Fitting a minibinder to Mini-ribonuclease 3

A binder for this site on Mini-ribonuclease 3, from uncultured Romboutsia sp., faces a mixed chemical problem. It must cover helices where oily side chains lie among charged ones, while satisfying the exposed backbone of a neighboring loop. Nothing here has been made or assayed: all structures and binding effects are predictions.

Target: HKSAVKYVNAKAQATIIHNIENQLTEDELRIYKRGRNQKSHTSPKNADIIDYKHATGFEALIGYLYLDKNYERLDYIISEGIKIIENNM

Starting binder, 88 residues: QLILDANPIMIVRDKKDPGKIPLIFNFGDAGKELIKDIKISDLEFDKNGKPIVPEGYEVEEAKSKNYTTYYIRPKNKKVSEFLSIIIR

Modelled complex:
């Protein structure tokens, strides 16, 4: 059987982080900003580059929390993100 | 950069609606490396909704009030050493 899944793409990830940015701790914000800025030297011209940068920052934040095994914080961010995605649908 | 390379594939299932299609977060270049060995379109789930993964990968499960989150990651020791470096 084929499995059905719904991908949370770069635009959705950017939307999530944009809405929760003011709730990040100082360390989380630093990690997000480092991830957001890491790929600027290879930027092609296209309409989704801004979303890609924000999504990359979000990915860095998630990776940091996962490596730290902070599942409580991850669950909070995921729960808020799902509310944001579902409200924008 | 090292954090991005360690990112897992995340699958989030709603505990209140088990029939709802799960959400998948496939992160960055690290996610592309995992996709090389895992075709997301062919991903199968067991009777409990846990993703079935190929040899060399493992699944971590985290349950919260509203969601069950599955983290798919490779088993290799680079990941383990990577975690040790970041935490210290």
């Amino acid at each position: 059987h084929k499995s059905a899944v719904k991908y949370v793409n770069a635009k959705a990830q950017a939307t999530i982080i944009h809405n929760i940015e003011n709730q990040l701790t100082e360390d989380e914000l630093r990690i997000y900003k480092r991830g957001r800025n890491q790929k600027s030297h290879t930027s092609p011209k296209n309409a989704d580059i801004i979303d890609y940068k924000h999504a990359t920052g979000f990915e860095a934040l998630i990776g940091y929390l996962y490596l730290d095994k902070n599942y409580e914080r991850l669950d909070y961010i995921i729960s808020e993100g799902i509310k944001i995605i579902e409200n924008n649908m | 950069q090292l954090i991005l390379d360690a990112n897992p594939i995340m699958i989030v299932r709603d505990k209140k609606d088990p029939g709802k299609i799960p959400l998948i977060f496939n992160f960055g270049d690290a996610g592309k490396e995992l996709i090389k060995d895992i075709k997301i379109s062919d991903l199968e789930f067991d009777k409990n909704g846990k993703p079935i993964v190929p040899e060399g990968y493992e699944v971590e499960e985290a349950k919260s009030k509203n969601y069950t989150t599955y983290y798919i990651r490779p088993k290799n020791k680079k990941v383990s050493e990577f975690l040790s470096i970041i935490i210290r």

A script chooses the swaps, and each variant is compared with the baseline, the best design so far. Swapped residues belong to the binder, and the partners they touch belong to the target. Swaps come in groups, so individual explanations are inferences.

The first variant is N7G+E58V+E60V+V79E. Asn7 hydrogen-bonds to the backbone of Glu59 and Gly63, while Glu60 bonds to Tyr66 and Tyr71 and pairs with Lys69. The other two lack steady partners. Predicted binding is about unchanged. Those polar links disappear, but Glu79 bonds to Tyr66 in a shifted pose, perhaps compensating.

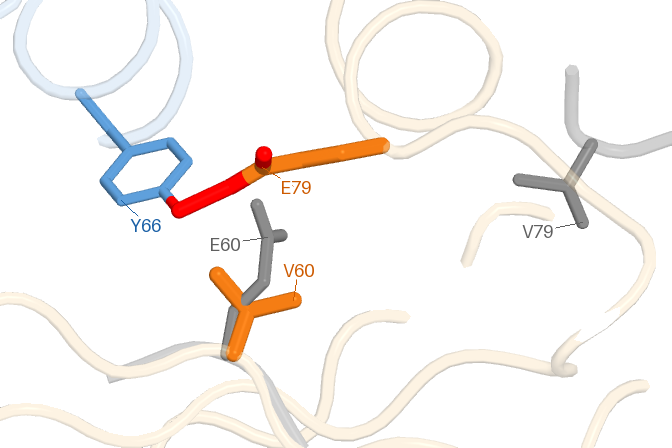
E60V and V79E near Tyr66, with old side chains gray, new ones orange and target residues blue. These views use one predicted model apiece and draw its polar contacts as dashes; the description keeps to bonds found in a majority of the models.

In I3V+A6Y+R73K+I87V, Ile3 starts against Ile31, Ala60, Gly63 and Tyr64, Ala6 against Leu67, and Arg73 against Tyr66; Ile87 is free. The result is a predicted tie. Val3 loses its hold, while Tyr6 reaches Tyr66 and Val87 finds Tyr64, plausibly an even trade.

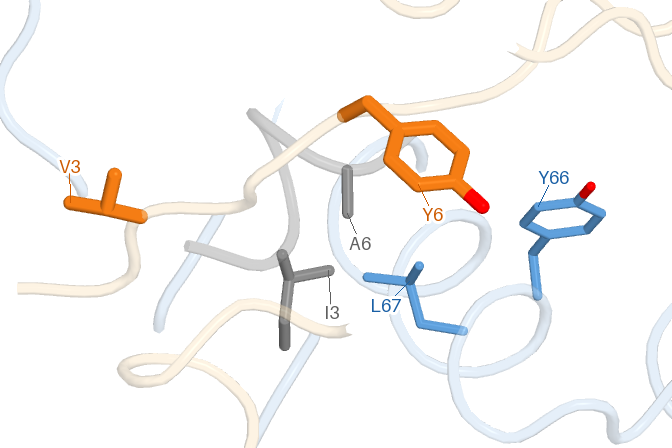
I3V and A6Y beside the target's Tyr66 and Leu67.

Next comes Q1F+N7T+P22Q+L23D. Gln1 bonds to Gln38, Asn7 to helix backbone, and Pro22 to the backbone of Lys6. Leu23, on a strand, nestles among Lys6, Val8 and Ile82. The predicted loss is large, and no reliable pose emerges. Putting aspartate's charge into that greasy spot is one likely cause.

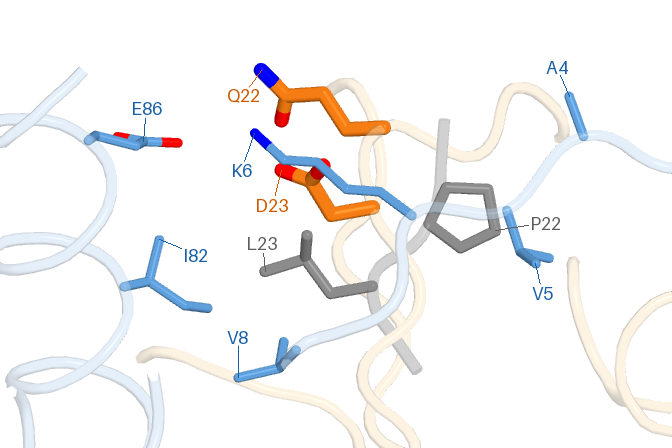
L23D and P22Q laid onto the earlier pose, near the target's Lys6, Val8, Ile82 and Glu86.

D5N+F25L+S64L+V79L changes Phe25, which touches Val8 and Phe58, and Ser64, which touches Asp75, along with two unengaged residues. This is predicted to strengthen binding and becomes the baseline. As the pose shifts, Leu64 spreads across Tyr71, Leu74 and Asp75, Leu79 meets Tyr66, and Leu25 keeps only Val8. Burying more of the target's helical surface probably helps.

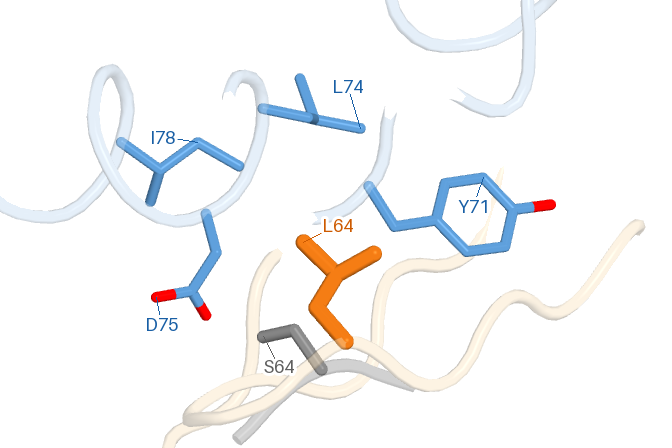
S64L among the target's Tyr71, Leu74, Asp75 and Ile78.

With N7K+I21N+F27M+L43Q, the contacts at stake are Asn7's bond to Glu59, Ile21's packing against Ala4 and Val5, and faint touches from Phe27 and Leu43. Predicted binding holds level. Lys7 only brushes Tyr52 and Asn21 retains just Ala4, suggesting that the lost contacts contribute little.

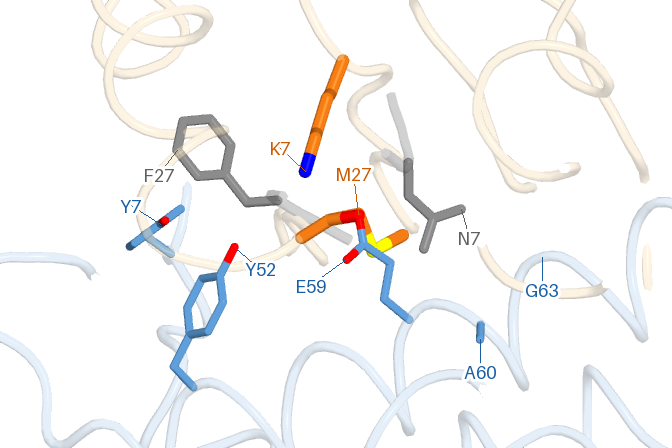
F27M and N7K near the target's Tyr52, Glu59, Ala60 and Gly63.

L23E+Y71L replaces Leu23, now against Lys6 and Ile82, and the binder's Tyr71, which leans on Tyr66. The pair is predicted to weaken binding. Both newcomers keep those partners, but Glu23 lies near the target's Glu86, where like charges probably repel.

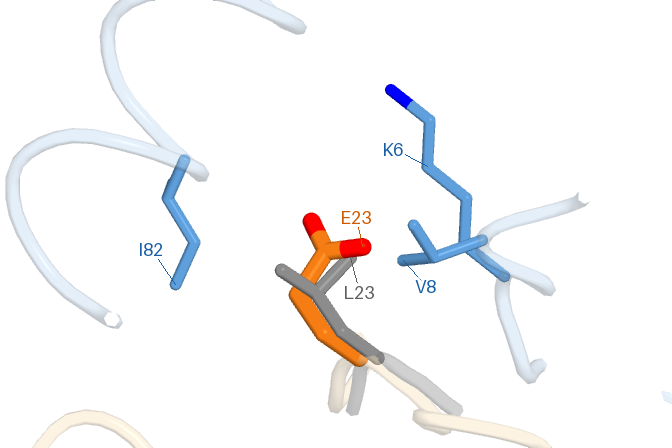
L23E with the target's Lys6, Val8 and Ile82.

I3E+I86L+R88Q works on the chain ends. Ile3 has no steady partner by now, Ile86 grazes Ile31 and Arg34, and Arg88 bonds through its backbone to Arg34. A predicted gain makes this the baseline. Leu86 settles against Glu59 and Ala60, while Glu3 and Gln88 stay free. The pose also shifts, bringing the binder's Leu23 onto Val8 and Leu25 onto Gln13 and Phe58, so the benefit may be widely shared.

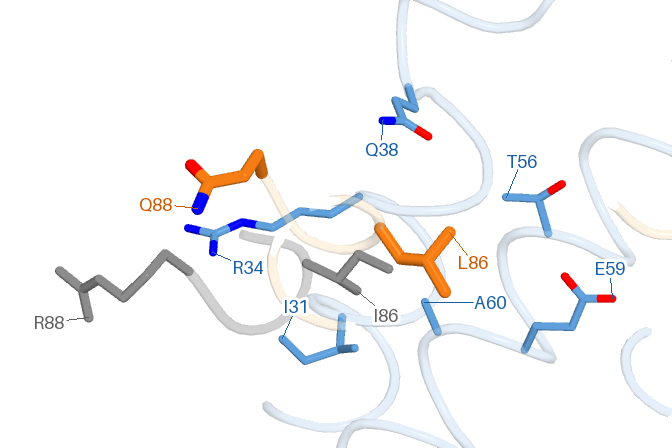
I86L and R88Q near the target's Ile31, Arg34, Glu59 and Ala60.

In L23Q+T69K+Y71E, the outgoing Leu23 touches Lys6, Val8 and Ile82, Thr69 skims Ile78, and the binder's Tyr71 rests on Tyr66. Binding is predicted to weaken sharply, with no trustworthy pose. All the replacements are strongly polar, which likely suits these hydrophobic partners poorly.

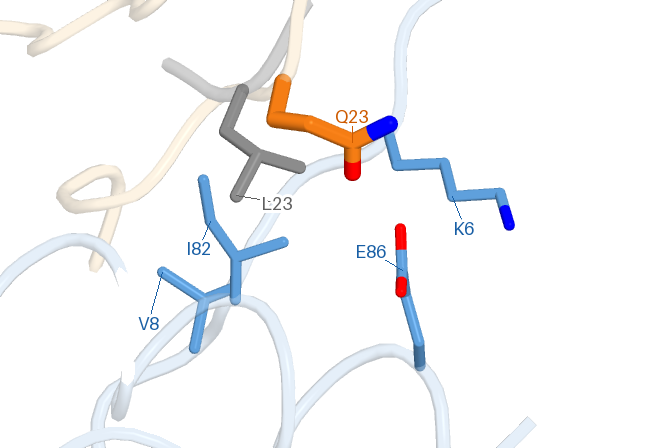
L23Q beside the target's Lys6, Val8, Ile82 and Glu86.

P22Y+E33L+L43Q alters Pro22, which touches Val5 and pairs backbones with Lys6, plus residues that just brush Tyr7 and Ser3. A large predicted loss follows. Tyr22 reaches Ile82 and bonds to Glu86, but the backbone pairing goes, and the binder's Leu23 leaves Lys6 and Val8. The new contacts seem to cost the strand its alignment.

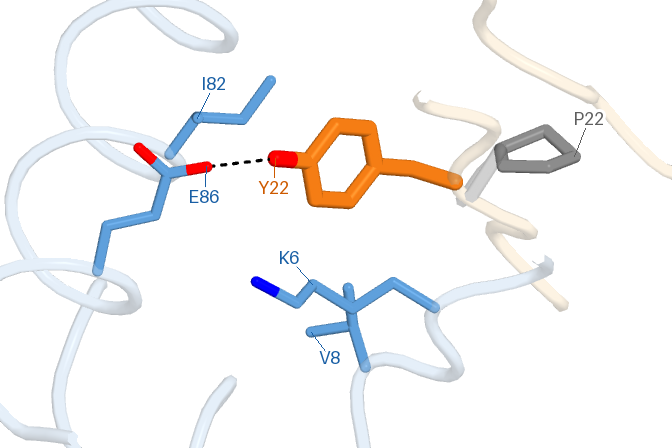
P22Y near the target's Lys6, Val8, Ile82 and Glu86.

P22V+L25F+K32V+L86Q revisits that proline. It also changes Leu25 (against Gln13 and Phe58), Lys32 (backbone-bonded to Tyr7) and Leu86 (against Glu59 and Ala60). The variant is predicted to weaken binding. Val22 moves to Ile82, Phe25 touches Phe58 and Ile62, and Gln86 turns to Gln38. The backbone bonds to Lys6 and Tyr7 vanish, again suggesting a loosened grip on the target's loop.

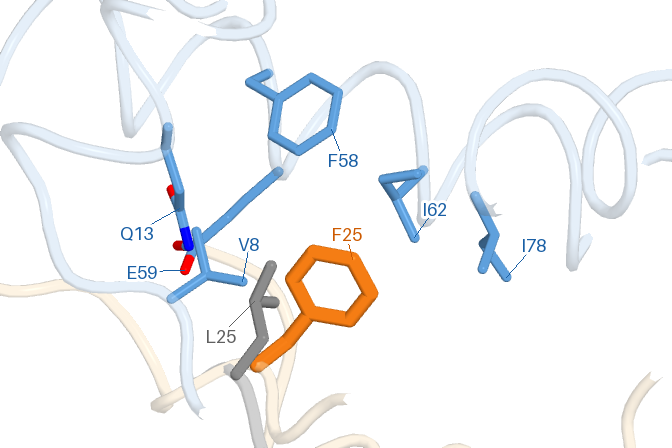
L25F among the target's Val8, Gln13, Phe58 and Ile62.

L25A+F27Y takes on Leu25, still against Gln13 and Phe58, and Phe27, against Glu59 and Ile62. The outcome is a predicted loss. Ala25 hardly reaches Gln13, and Tyr27 keeps only Glu59. Reduced hydrophobic cover may be responsible, though the pose moves too.

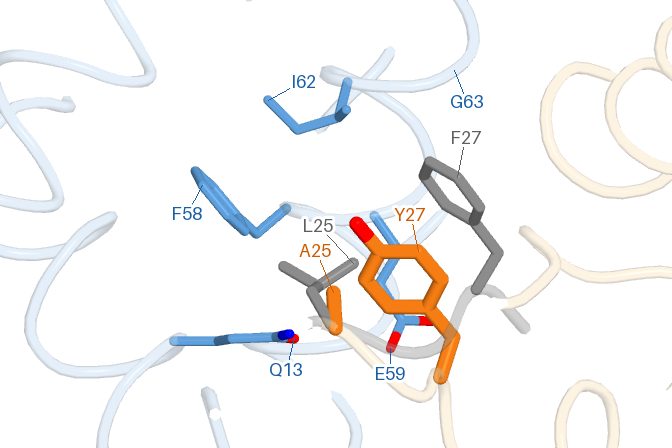
F27Y and L25A by the target's Gln13, Phe58, Glu59 and Ile62.

Before A62G+L64M+Y67E, Ala62 touches the target's Tyr66 and Tyr71, Leu64 covers Tyr71, Leu74 and Asp75, and Tyr67 lies along Asp75, Ile78, Ser79 and Ile82. Predicted binding falls steeply, and the pose becomes uncertain. Trading a broad ring for a negative charge near Asp75 is a plausible culprit.

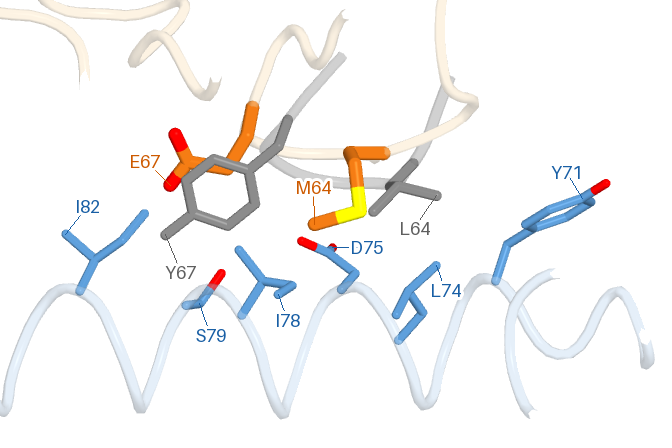
L64M and Y67E along the target's helix from Tyr71 to Ile82.

G28Y+A30H+A62Y+I87Q changes Gly28, backbone-bonded to Glu59, and Ala30, against Tyr52 and Ala55. Ala62 touches the target's Tyr66 and Tyr71, and Ile87 grazes Ile31, Arg34 and Ala60. Here the predicted loss is large. Tyr28 gains Tyr52 and Gln87 bonds to Arg34, but His30 disengages, Tyr62 loses Tyr66, and nearby bonds to Asp75 break. Bulky rings may not fit where small residues sat.

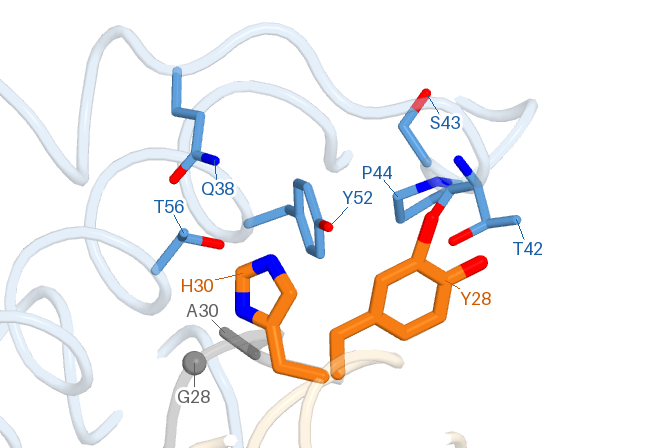
A30H and G28Y near the target's Gln38, Tyr52 and Thr56.

E33D+I87L makes conservative swaps at residues that lightly touch Tyr7 and the patch around Ile31, respectively. The prediction scarcely moves. Leu87 engages Ile31 and Arg34, but the binder's Leu25 and Phe27 lose contacts, possibly cancelling any benefit.

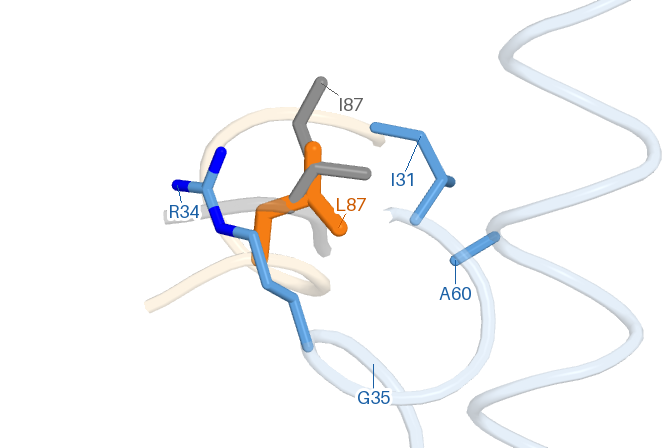
I87L beside the target's Ile31, Arg34, Gly35 and Ala60.

A30K+L86T removes Ala30 from Tyr52 and Ala55, and Leu86 from Glu59 and Ala60. Together they are predicted to weaken binding. In the shifted pose Lys30 finds no partner and Thr86 merely skims Arg34, so lost nonpolar packing is a reasonable explanation.

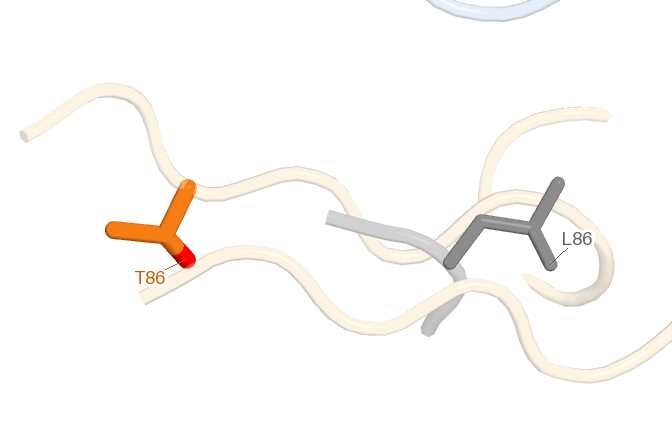
L86T, with no target residue close enough to draw.

In E33G+N66L, Glu33 starts with a faint touch on Tyr7, while Asn66 bonds to Asp75 through both backbone and side chain. The pair brings a predicted gain and becomes the baseline. Leu66 keeps the backbone bond and lies against Asp75, and Gly33 brushes Glu59. Elsewhere the binder's Met10 gains Ile78 and Phe27 gains Tyr66, while Leu25 loses its partners. The local contacts do not readily explain the improvement.

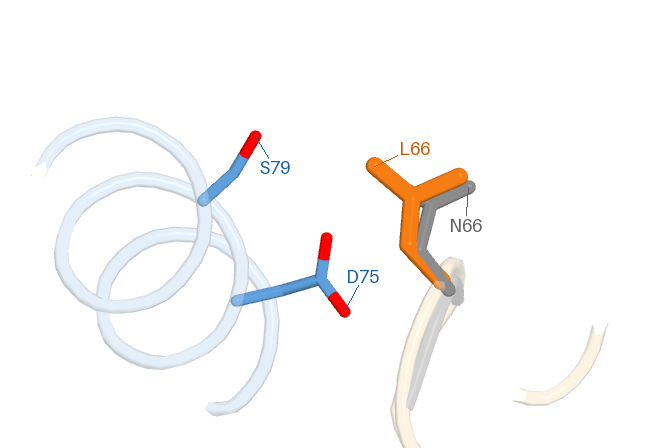
N66L next to the target's Asp75 and Ser79.

G33E+L34M+E60D+L79E changes Gly33, near Glu59, Leu34, against Tyr52, and Glu60 and Leu79, both on Tyr66. It is predicted to weaken binding greatly. Asp60 still bonds to Tyr66, but Glu33 and Met34 are unengaged, Glu79 moves to Leu67, and the binder's Phe27 and Ala62 leave Tyr66. Glutamate at 33 and 79 was tolerated earlier, so the combined rearrangement is the likelier cause.

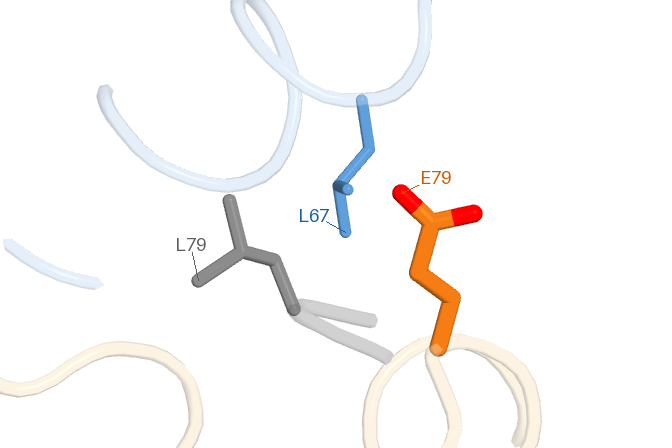
L79E beside the target's Leu67.

L23A+L79Y swaps the leucine among Lys6, Val8 and Ile82 and the one on Tyr66. The predicted loss is again large. Ala23 loses Ile82 and hardly reaches the others, while Tyr79 moves to Leu67. Position 23 appears to need bulk as well as hydrophobicity.

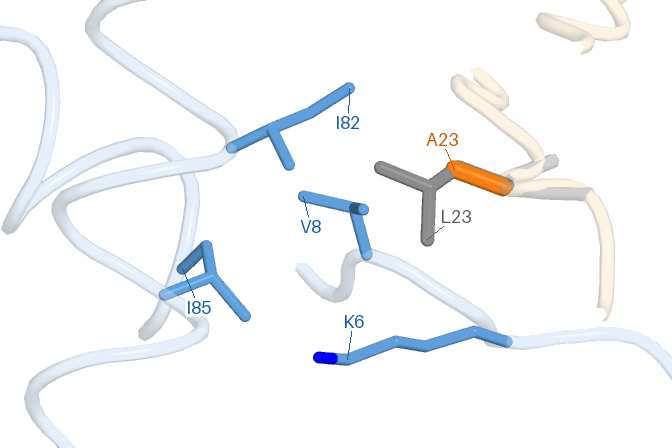
L23A with the target's Lys6, Val8, Ile82 and Ile85.

The best design carries I3E+D5N+F25L+E33G+S64L+N66L+V79L+I86L+R88Q. It is predicted to bind far more strongly than the start, with a confidently modelled interface.

Final binder: QLELNANPIMIVRDKKDPGKIPLILNFGDAGKGLIKDIKISDLEFDKNGKPIVPEGYEVEEAKLKLYTTYYIRPKNKKLSEFLSILIQ

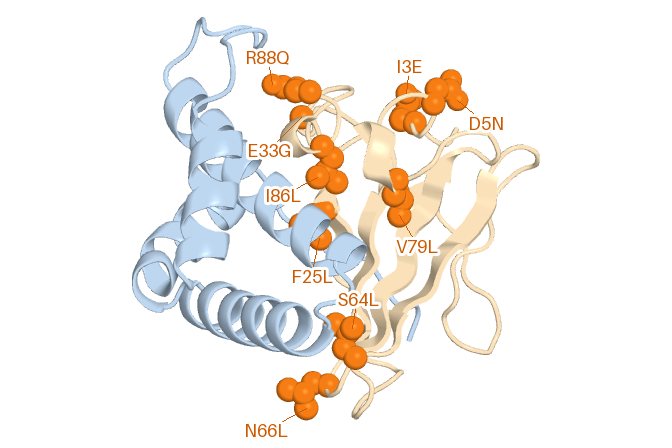
The final complex, with the target pale blue, the binder pale orange and changed side chains as orange spheres.

The predictions favor a binder strand that pairs with the target's loop, with Pro22 and Ile24 bonding to the backbone of Lys6 and Val8. Between them, Leu23 bridges to the target's Ile82. Every variant replacing Pro22 or Leu23 brings a predicted loss, though always alongside other swaps.

On the helices, the models favor broad hydrophobic cover: Leu64 over the target's Tyr71 and Leu74, Tyr67 along Ile78 and Ile82, and Phe27 and Leu79 against Tyr66. Binder positions 65 to 67 add backbone bonds to Asp75, and a small residue seems to suit position 62. The predictions argue against polar or short side chains at 23, acid at 67, and bulky rings crowded into positions 28, 30 and 62.